# Tuning a nanobody against a bacterial glyoxalase-family protein

The target is a bacterial protein of the glyoxalase/bleomycin resistance protein/dioxygenase superfamily.

Target sequence: MTDTPLFNRLDHIAIVVRDTDHALAFYRDQLGLPVVLSEEIPSGNVRLTHLDMGNVHLQLVQPLTDDHPLNAHLAQHGEGLHHLCFQTNDVAESLAELPTRGMRAKSETPHDAPRGRKAGFIDPETTRGVVWEMTGPM

Starting nanobody, numbered sequentially along the chain: EVQLVESGGGLVQAGGSLRLSCAASGSSFSILAMGWYRQAPGKQRVVVASIEINGITYYSNSVKGRFTISRDNAKNTVYLQMNSLKPEDTAVYYCWLVTESGRRYWGQGTQVTVSS

Backbone model:
Amino acid sequence: MTDTPLFNRLDHIAIVVRDTDHALAFYRDQLGLPVVLSEEIPSGNVRLTHLDMGNVHLQLVQPLTDDHPLNAHLAQHGEGLHHLCFQTNDVAESLAELPTRGMRAKSETPHDAPRGRKAGFIDPETTRGVVWEMTGPM
Amino acid sequence: EVQLVESGGGLVQAGGSLRLSCAASGSSFSILAMGWYRQAPGKQRVVVASIEINGITYYSNSVKGRFTISRDNAKNTVYLQMNSLKPEDTAVYYCWLVTESGRRYWGQGTQVTVSS
Repeated sequence: MTDTPLFNRLDHIAIVVRDTDHALAFYRDQLGLPVVLSEEIPSGNVRLTHLDMGNVHLQLVQPLTDDHPLNAHLAQHGEGLHHLCFQTNDVAESLAELPTRGMRAKSETPHDAPRGRKAGFIDPETTRGVVWEMTGPM
Repeated sequence: EVQLVESGGGLVQAGGSLRLSCAASGSSFSILAMGWYRQAPGKQRVVVASIEINGITYYSNSVKGRFTISRDNAKNTVYLQMNSLKPEDTAVYYCWLVTESGRRYWGQGTQVTVSS
């Protein structure tokens, strides 16, 4: 048993959007949230845009291809909340730790995140239906 | 600890220009982004512009084409060039900085007043 909480610090709350620039009229201009990064992630075919909320980032996720899996989410649910992401120092290590805590990774291999970071999803079947991601420098 | 000092505010006639500066100083920190908010009396604070450490810029729709944010690589300083100023630009302008670790810092603000 580890004494350290796996879900320690929230990095972002992700929102799936159809078009980032259109969504920014609401999130940046009406809600008053400044953009602190925006990056296309070629390996994931998404544009990720972070807005600062003071204690957490709001992340806009735009799929960039017509065959992107997030288009199914958009078709079924529309734009809106998709996942929560916590910070970790080592994504691969944290994914490997999940079984000792009664969870499993959605994929064994981390994927690319902004600023050269890594990320990985936890299988929501093992987290009571909530989609959790983790992110970190490696 | 990070300290932010704004300067360059003042009174200007509509159609005029001002250049705001904000210098960051203090303990070692890794900048993610810097930017400007503004707040008119009795109003909510609104986003004006931001700039990432790598130079990418963002603007609110109300200032696009009139304001330019820039950064001096050597001085940890951000600038806001404000052209074609309008009375509705009258506000206190606050510099802010967000670190890679997620900490946010604010300046004390500089008054900009645009008269007709």

Every structure and outcome here comes from a computed prediction, and none has been confirmed by experiment.

## Step 1: G102K

G102, in the nanobody's CDR3 loop, only grazes the target's R9 and G54. Is the G102K variant predicted to bind more strongly than the starting design? Yes, much more strongly.

The lysine lies against the target's D11, N55, V56 and H57 and forms a salt bridge with D11. Nearby, the binder's V98 gains contact with the target's V36. The likely benefit is that a long, positive side chain covers surface that glycine leaves bare and meets an opposite charge there. This variant becomes the parent, the best design so far and the basis for further mutation.

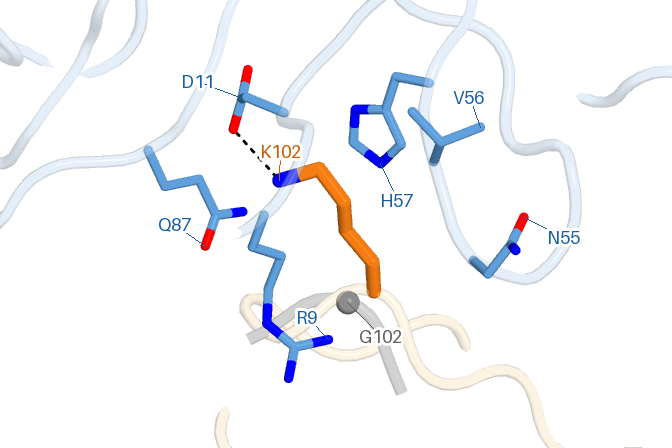
G102K is shown with the old residue in gray, the new one in orange, and target residues R9, D11, N55, V56, H57 and Q87 in blue. Dashes in these pictures mark polar contacts in a single prediction; the text counts only contacts that most of the models share.

## Step 2: R104M

R104, also in CDR3, forms a salt bridge with the target's D52. Is R104M expected to bind worse than the parent? Yes, far worse.

The variant cannot be placed reliably on the target, so there are no new contacts to interpret. Methionine offers much of arginine's length without its charge, which makes the lost salt bridge the probable cause. R104 stays.

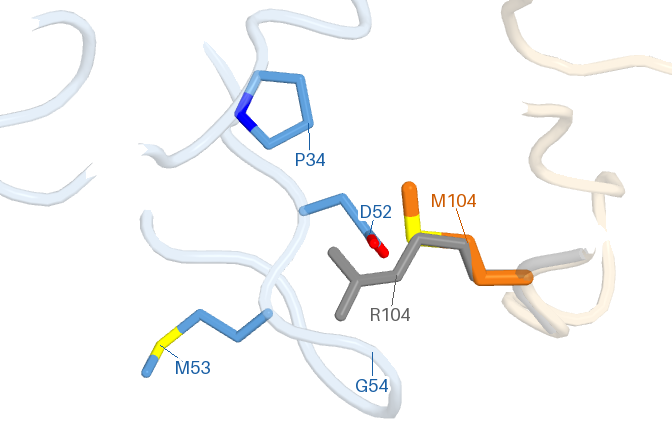
R104M is overlaid on the parent's pose, beside target residues P34, D52, M53 and G54.

## Step 3: S101N

In the parent, S101 of CDR3 has no consistent contact with the target. Is S101N a favourable change for predicted binding? It is neutral, neither helping nor harming.

N101 makes a backbone hydrogen bond to the target's R9, as serine does in the starting design. That bond needs no asparagine side chain, which may be why the swap matters so little. The parent keeps serine.

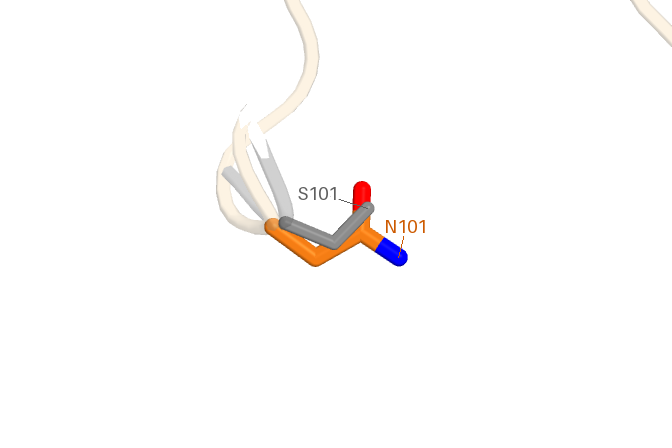
S101N is shown with no target residue near enough to draw.

## Step 4: Y58W

Y58 in CDR2 rests against the target's V35 and S38 and hydrogen-bonds to the S38 backbone. Is Y58W predicted to strengthen binding? No, it appears comparable to the parent.

The tryptophan leans on the target's R28 instead, and the nanobody shifts. Binder L32 gains contact with target L37 and R115, and the backbone of binder S101 bonds to target Q87. Meanwhile, binder Y37 loses its hydrogen bond to the target's G32 backbone, and binder V47 leaves target R28 and G32. The gains and losses seem to cancel, and the mutation is not kept.

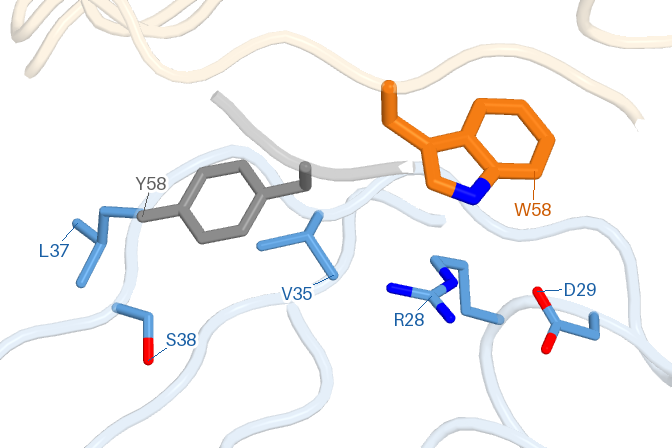
Y58W is shown with target residues R28, D29, V35, L37 and S38.

## Step 5: V98L

V98 in CDR3 sits against the target's V36 and D52. Should we expect V98L to bind worse? Yes, it is predicted to be much worse.

No dependable bound arrangement emerges. Leucine is also hydrophobic, but it is larger and branches farther from the backbone, so it may not fit the space that valine occupies. The parent retains V98.

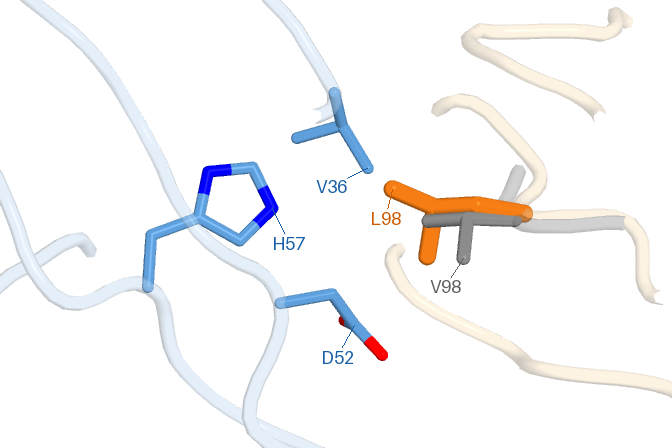
V98L is superimposed on the parent's pose, with target residues V36, D52 and H57.

## Step 6: E52D

The binder's E52, in CDR2, lies along the target's V36 and L37 and hydrogen-bonds to its S38 backbone. Does E52D count as favourable for binding? The prediction is about even with the parent.

Aspartate is one carbon shorter and only brushes those target residues. Since loosening the contacts costs so little, they probably supply only a small part of the modelled binding. Glutamate remains in place.

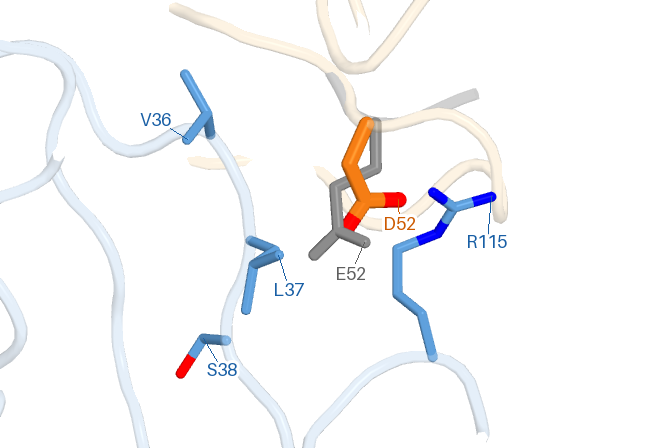
The binder's E52D is shown with target residues V36, L37, S38 and R115.

## Step 7: K102F

The binder's K102 touches the target's N55, V56 and H57 and pairs its charge with D11. Is K102F predicted to bind more strongly? No, it appears to bind far more weakly.

Phenylalanine still touches the target's D11 and H57, but the salt bridge and the contacts with N55 and V56 disappear. Bulk alone seems insufficient on this largely polar patch, where a greasy ring is a poor partner for aspartate. Lysine stays.

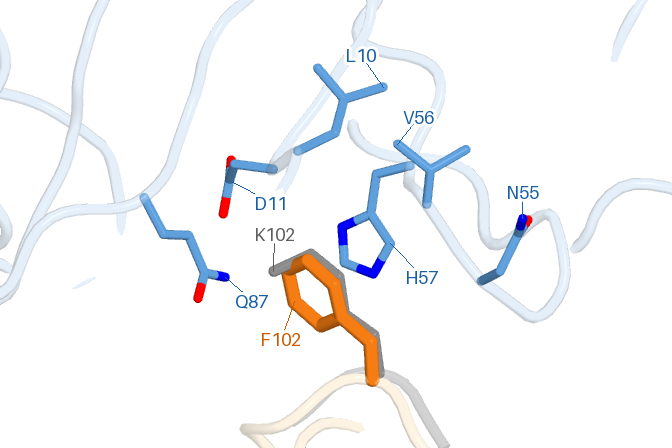
K102F is shown among target residues L10, D11, N55, V56, H57 and Q87.

## Step 8: R104H

The binder's R104 still holds its salt bridge to the target's D52. Is R104H going to bind worse in the prediction? Yes, by a wide margin.

As with methionine, the nanobody finds no convincing position on the target. Histidine is polar, but it is shorter than arginine and mostly uncharged at neutral pH. Together, the two replacements suggest that this site needs a positive charge with enough reach to meet the aspartate. The parent is unchanged.

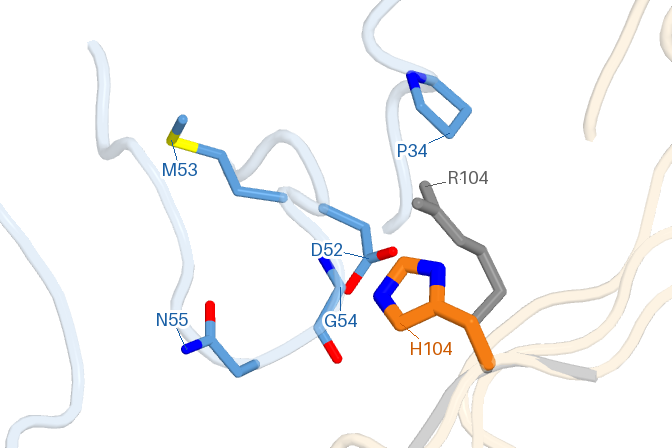
R104H is laid over the parent's pose, near target residues P34, D52, M53, G54 and N55.

## Step 9: K102N

Back at binder position 102, lysine bridges to the target's D11 and lies across N55, V56 and H57. Would K102N be good for predicted binding? No, it is unfavourable, though less so than phenylalanine.

Asparagine hydrogen-bonds to the target's D11 backbone and to H57, which it also rests against. Elsewhere, binder L32 picks up target R115. Polar contacts seem to suit this patch better than a hydrophobic ring, yet they apparently cannot replace lysine's charge and length. K102 is retained.

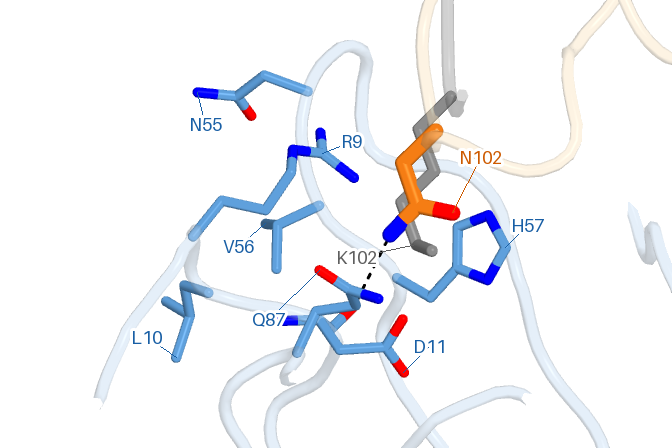
K102N is shown with surrounding target residues, including D11, N55, V56 and H57.

## Step 10: I56K

I56 in CDR2 makes no lasting contact with the target. Is I56K predicted to bind more tightly than the parent? Yes, it appears to.

The lysine hydrogen-bonds to the backbone of the target's S38, while binder K102 loses contact with target V56. A flexible side chain ending in a hydrogen-bond donor can engage the target's strand in a way isoleucine cannot, which plausibly explains the gain. The new parent carries both G102K and I56K.

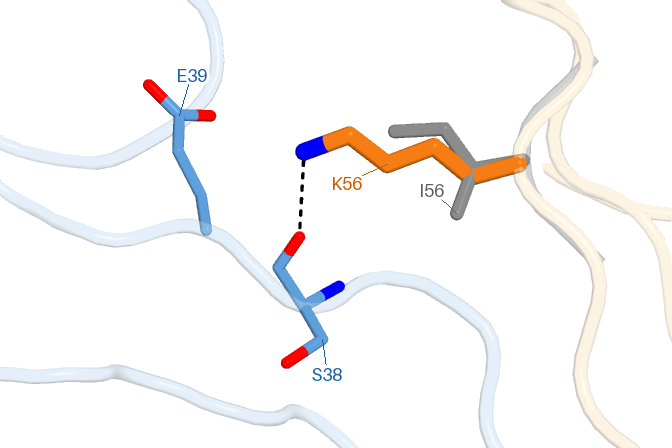
I56K is shown beside target residues S38 and E39.

## Step 11: S101N

The binder's S101 has no regular partner on the target in this parent either. With K56 present, is S101N expected to bind worse? No, about equally well.

This time the asparagine makes no stable contact at all, although binder K102 regains target V56. Neutral results in two backgrounds suggest that neither side chain contributes much at position 101. Serine stays.

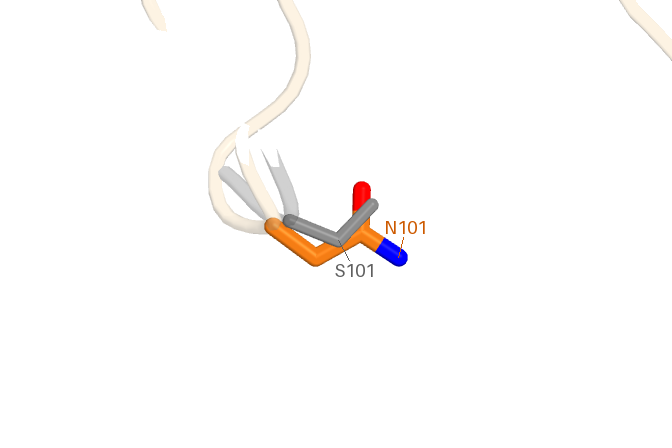
S101N is shown in close-up, with no target residue within drawing distance.

## Step 12: A33Y

A33 in CDR1 nestles against the target's V36. Is A33Y a favourable change for modelled binding? No, it is strongly unfavourable.

The prediction yields no trustworthy complex. Alanine is already close enough to touch the target, so a large aromatic ring probably has nowhere to go without pushing the proteins apart. The parent keeps A33.

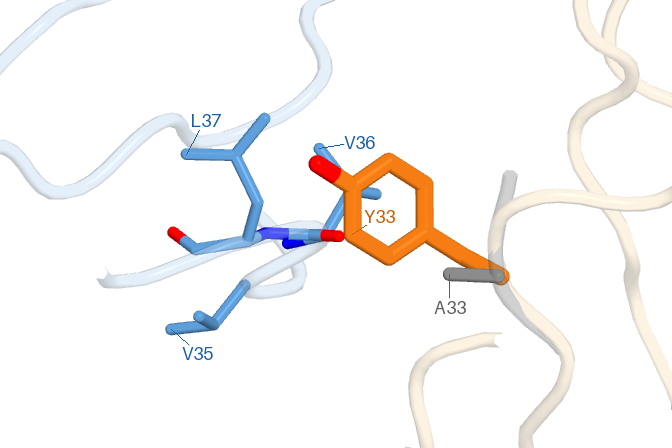
A33Y is placed on the parent's pose, with target residues V35, V36 and L37.

## Step 13: E100N

E100 in CDR3 makes a salt bridge with the target's R115. Is E100N predicted to bind more strongly? No, it looks much like the parent.

Asparagine only skims that arginine, while binder K102 gains contact with target N55 and V56. Either the salt bridge is worth little or the extra packing offsets its loss. The contrast with position 104 shows that seeing a salt bridge in a model does not tell us how much it matters. E100N is set aside.

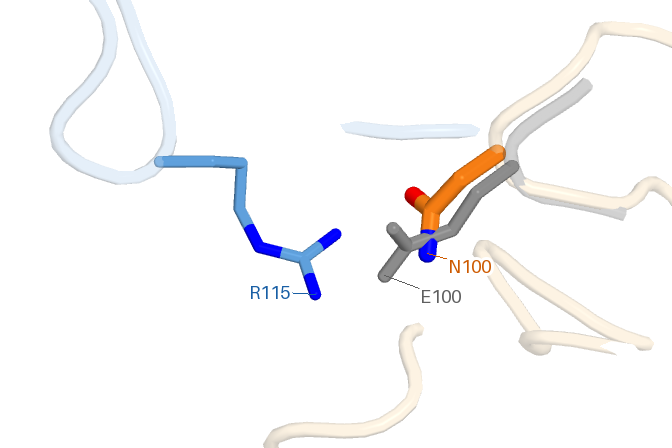
E100N is shown next to the target's R115.

## Step 14: Y59W

Y59 in CDR2 uses its backbone to hydrogen-bond to the target's R28. Is Y59W expected to weaken binding? No, the two designs come out about the same.

Tryptophan preserves the bond, presumably because it supplies the same backbone atoms. A close approach between the positive charges of binder K64 and target R28 also disappears, without evident benefit. Tyrosine stays.

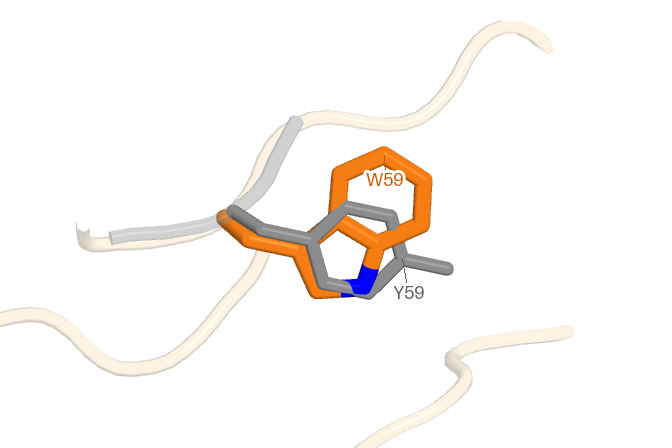
Y59W is shown with no target residue close enough to include.

## Step 15: S50N

S50 in CDR2 hydrogen-bonds to the backbone of the target's V35. Does the prediction favour S50N for binding? No, it is far worse than the parent.

Asparagine keeps that bond, but its surroundings change. Binder V47 loses contact with target G32, binder Y58 loses its hydrogen bond to target S38, and binder Y59 loses its bond to target R28. The binder's K56 and K102 also end up near like charges, the target's R47 and R117 respectively. Although binder L32 gains target R115, the larger side chain seems to unsettle a closely fitted interface. S50 is retained.

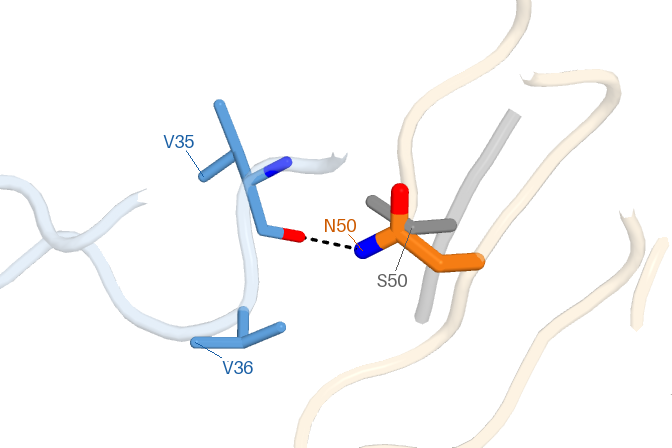
S50N is shown with target residues V35 and V36.

## Step 16: Y58H

The binder's Y58 contacts the target's V35 and S38, with a hydrogen bond to the S38 backbone. Is Y58H predicted to bind more strongly? Yes, it improves on the parent and is carried forward.

Histidine keeps only the V35 contact, but binder L32 now meets target R115, and binder K102 settles against target N55 and V56. The local contacts do not explain the gain. Perhaps a smaller ring lets the whole nanobody seat better, whereas the larger tryptophan, tried in an earlier parent, shifts it to no advantage.

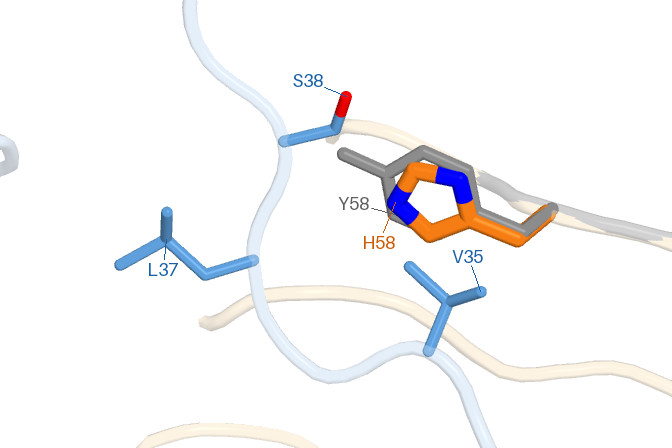
Y58H is shown alongside target residues V35, L37 and S38.

## What this target wants from a binder

The best design combines G102K, I56K and Y58H. Its interface is modelled with confidence, and it is predicted to bind far better than the starting nanobody.

Final sequence: EVQLVESGGGLVQAGGSLRLSCAASGSSFSILAMGWYRQAPGKQRVVVASIEINGKTHYSNSVKGRFTISRDNAKNTVYLQMNSLKPEDTAVYYCWLVTESKRRYWGQGTQVTVSS

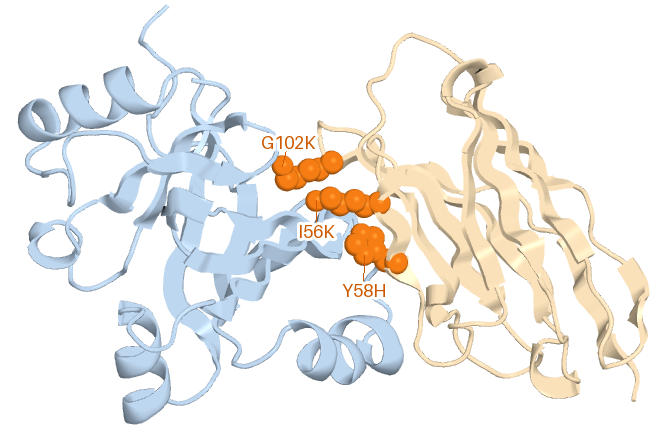
The final complex shows the target in pale blue and the binder in pale orange, with the side chains from I56K, Y58H and G102K as orange spheres.

The predictions favour long, positive side chains in CDR3 opposite the target's aspartates: K102 for D11 and R104 for D52. Every uncharged alternative tested at those positions does worse.

They also favour a close fit around the target's P34, V35 and V36. The binder's A33, S50 and V98 seem to need their compact side chains, while Y37, V47 and W96 line the same patch but remain untested. Toward the target's S38, the preferred binder residues are a lysine at 56 that reaches the target backbone and a modest histidine ring at 58.

Binder positions 52, 59, 100 and 101 tolerate the swaps tried without gaining from them. What the predictions warn against is removing the positive charge at 102 or 104, or adding bulk at 33, 50 or 98.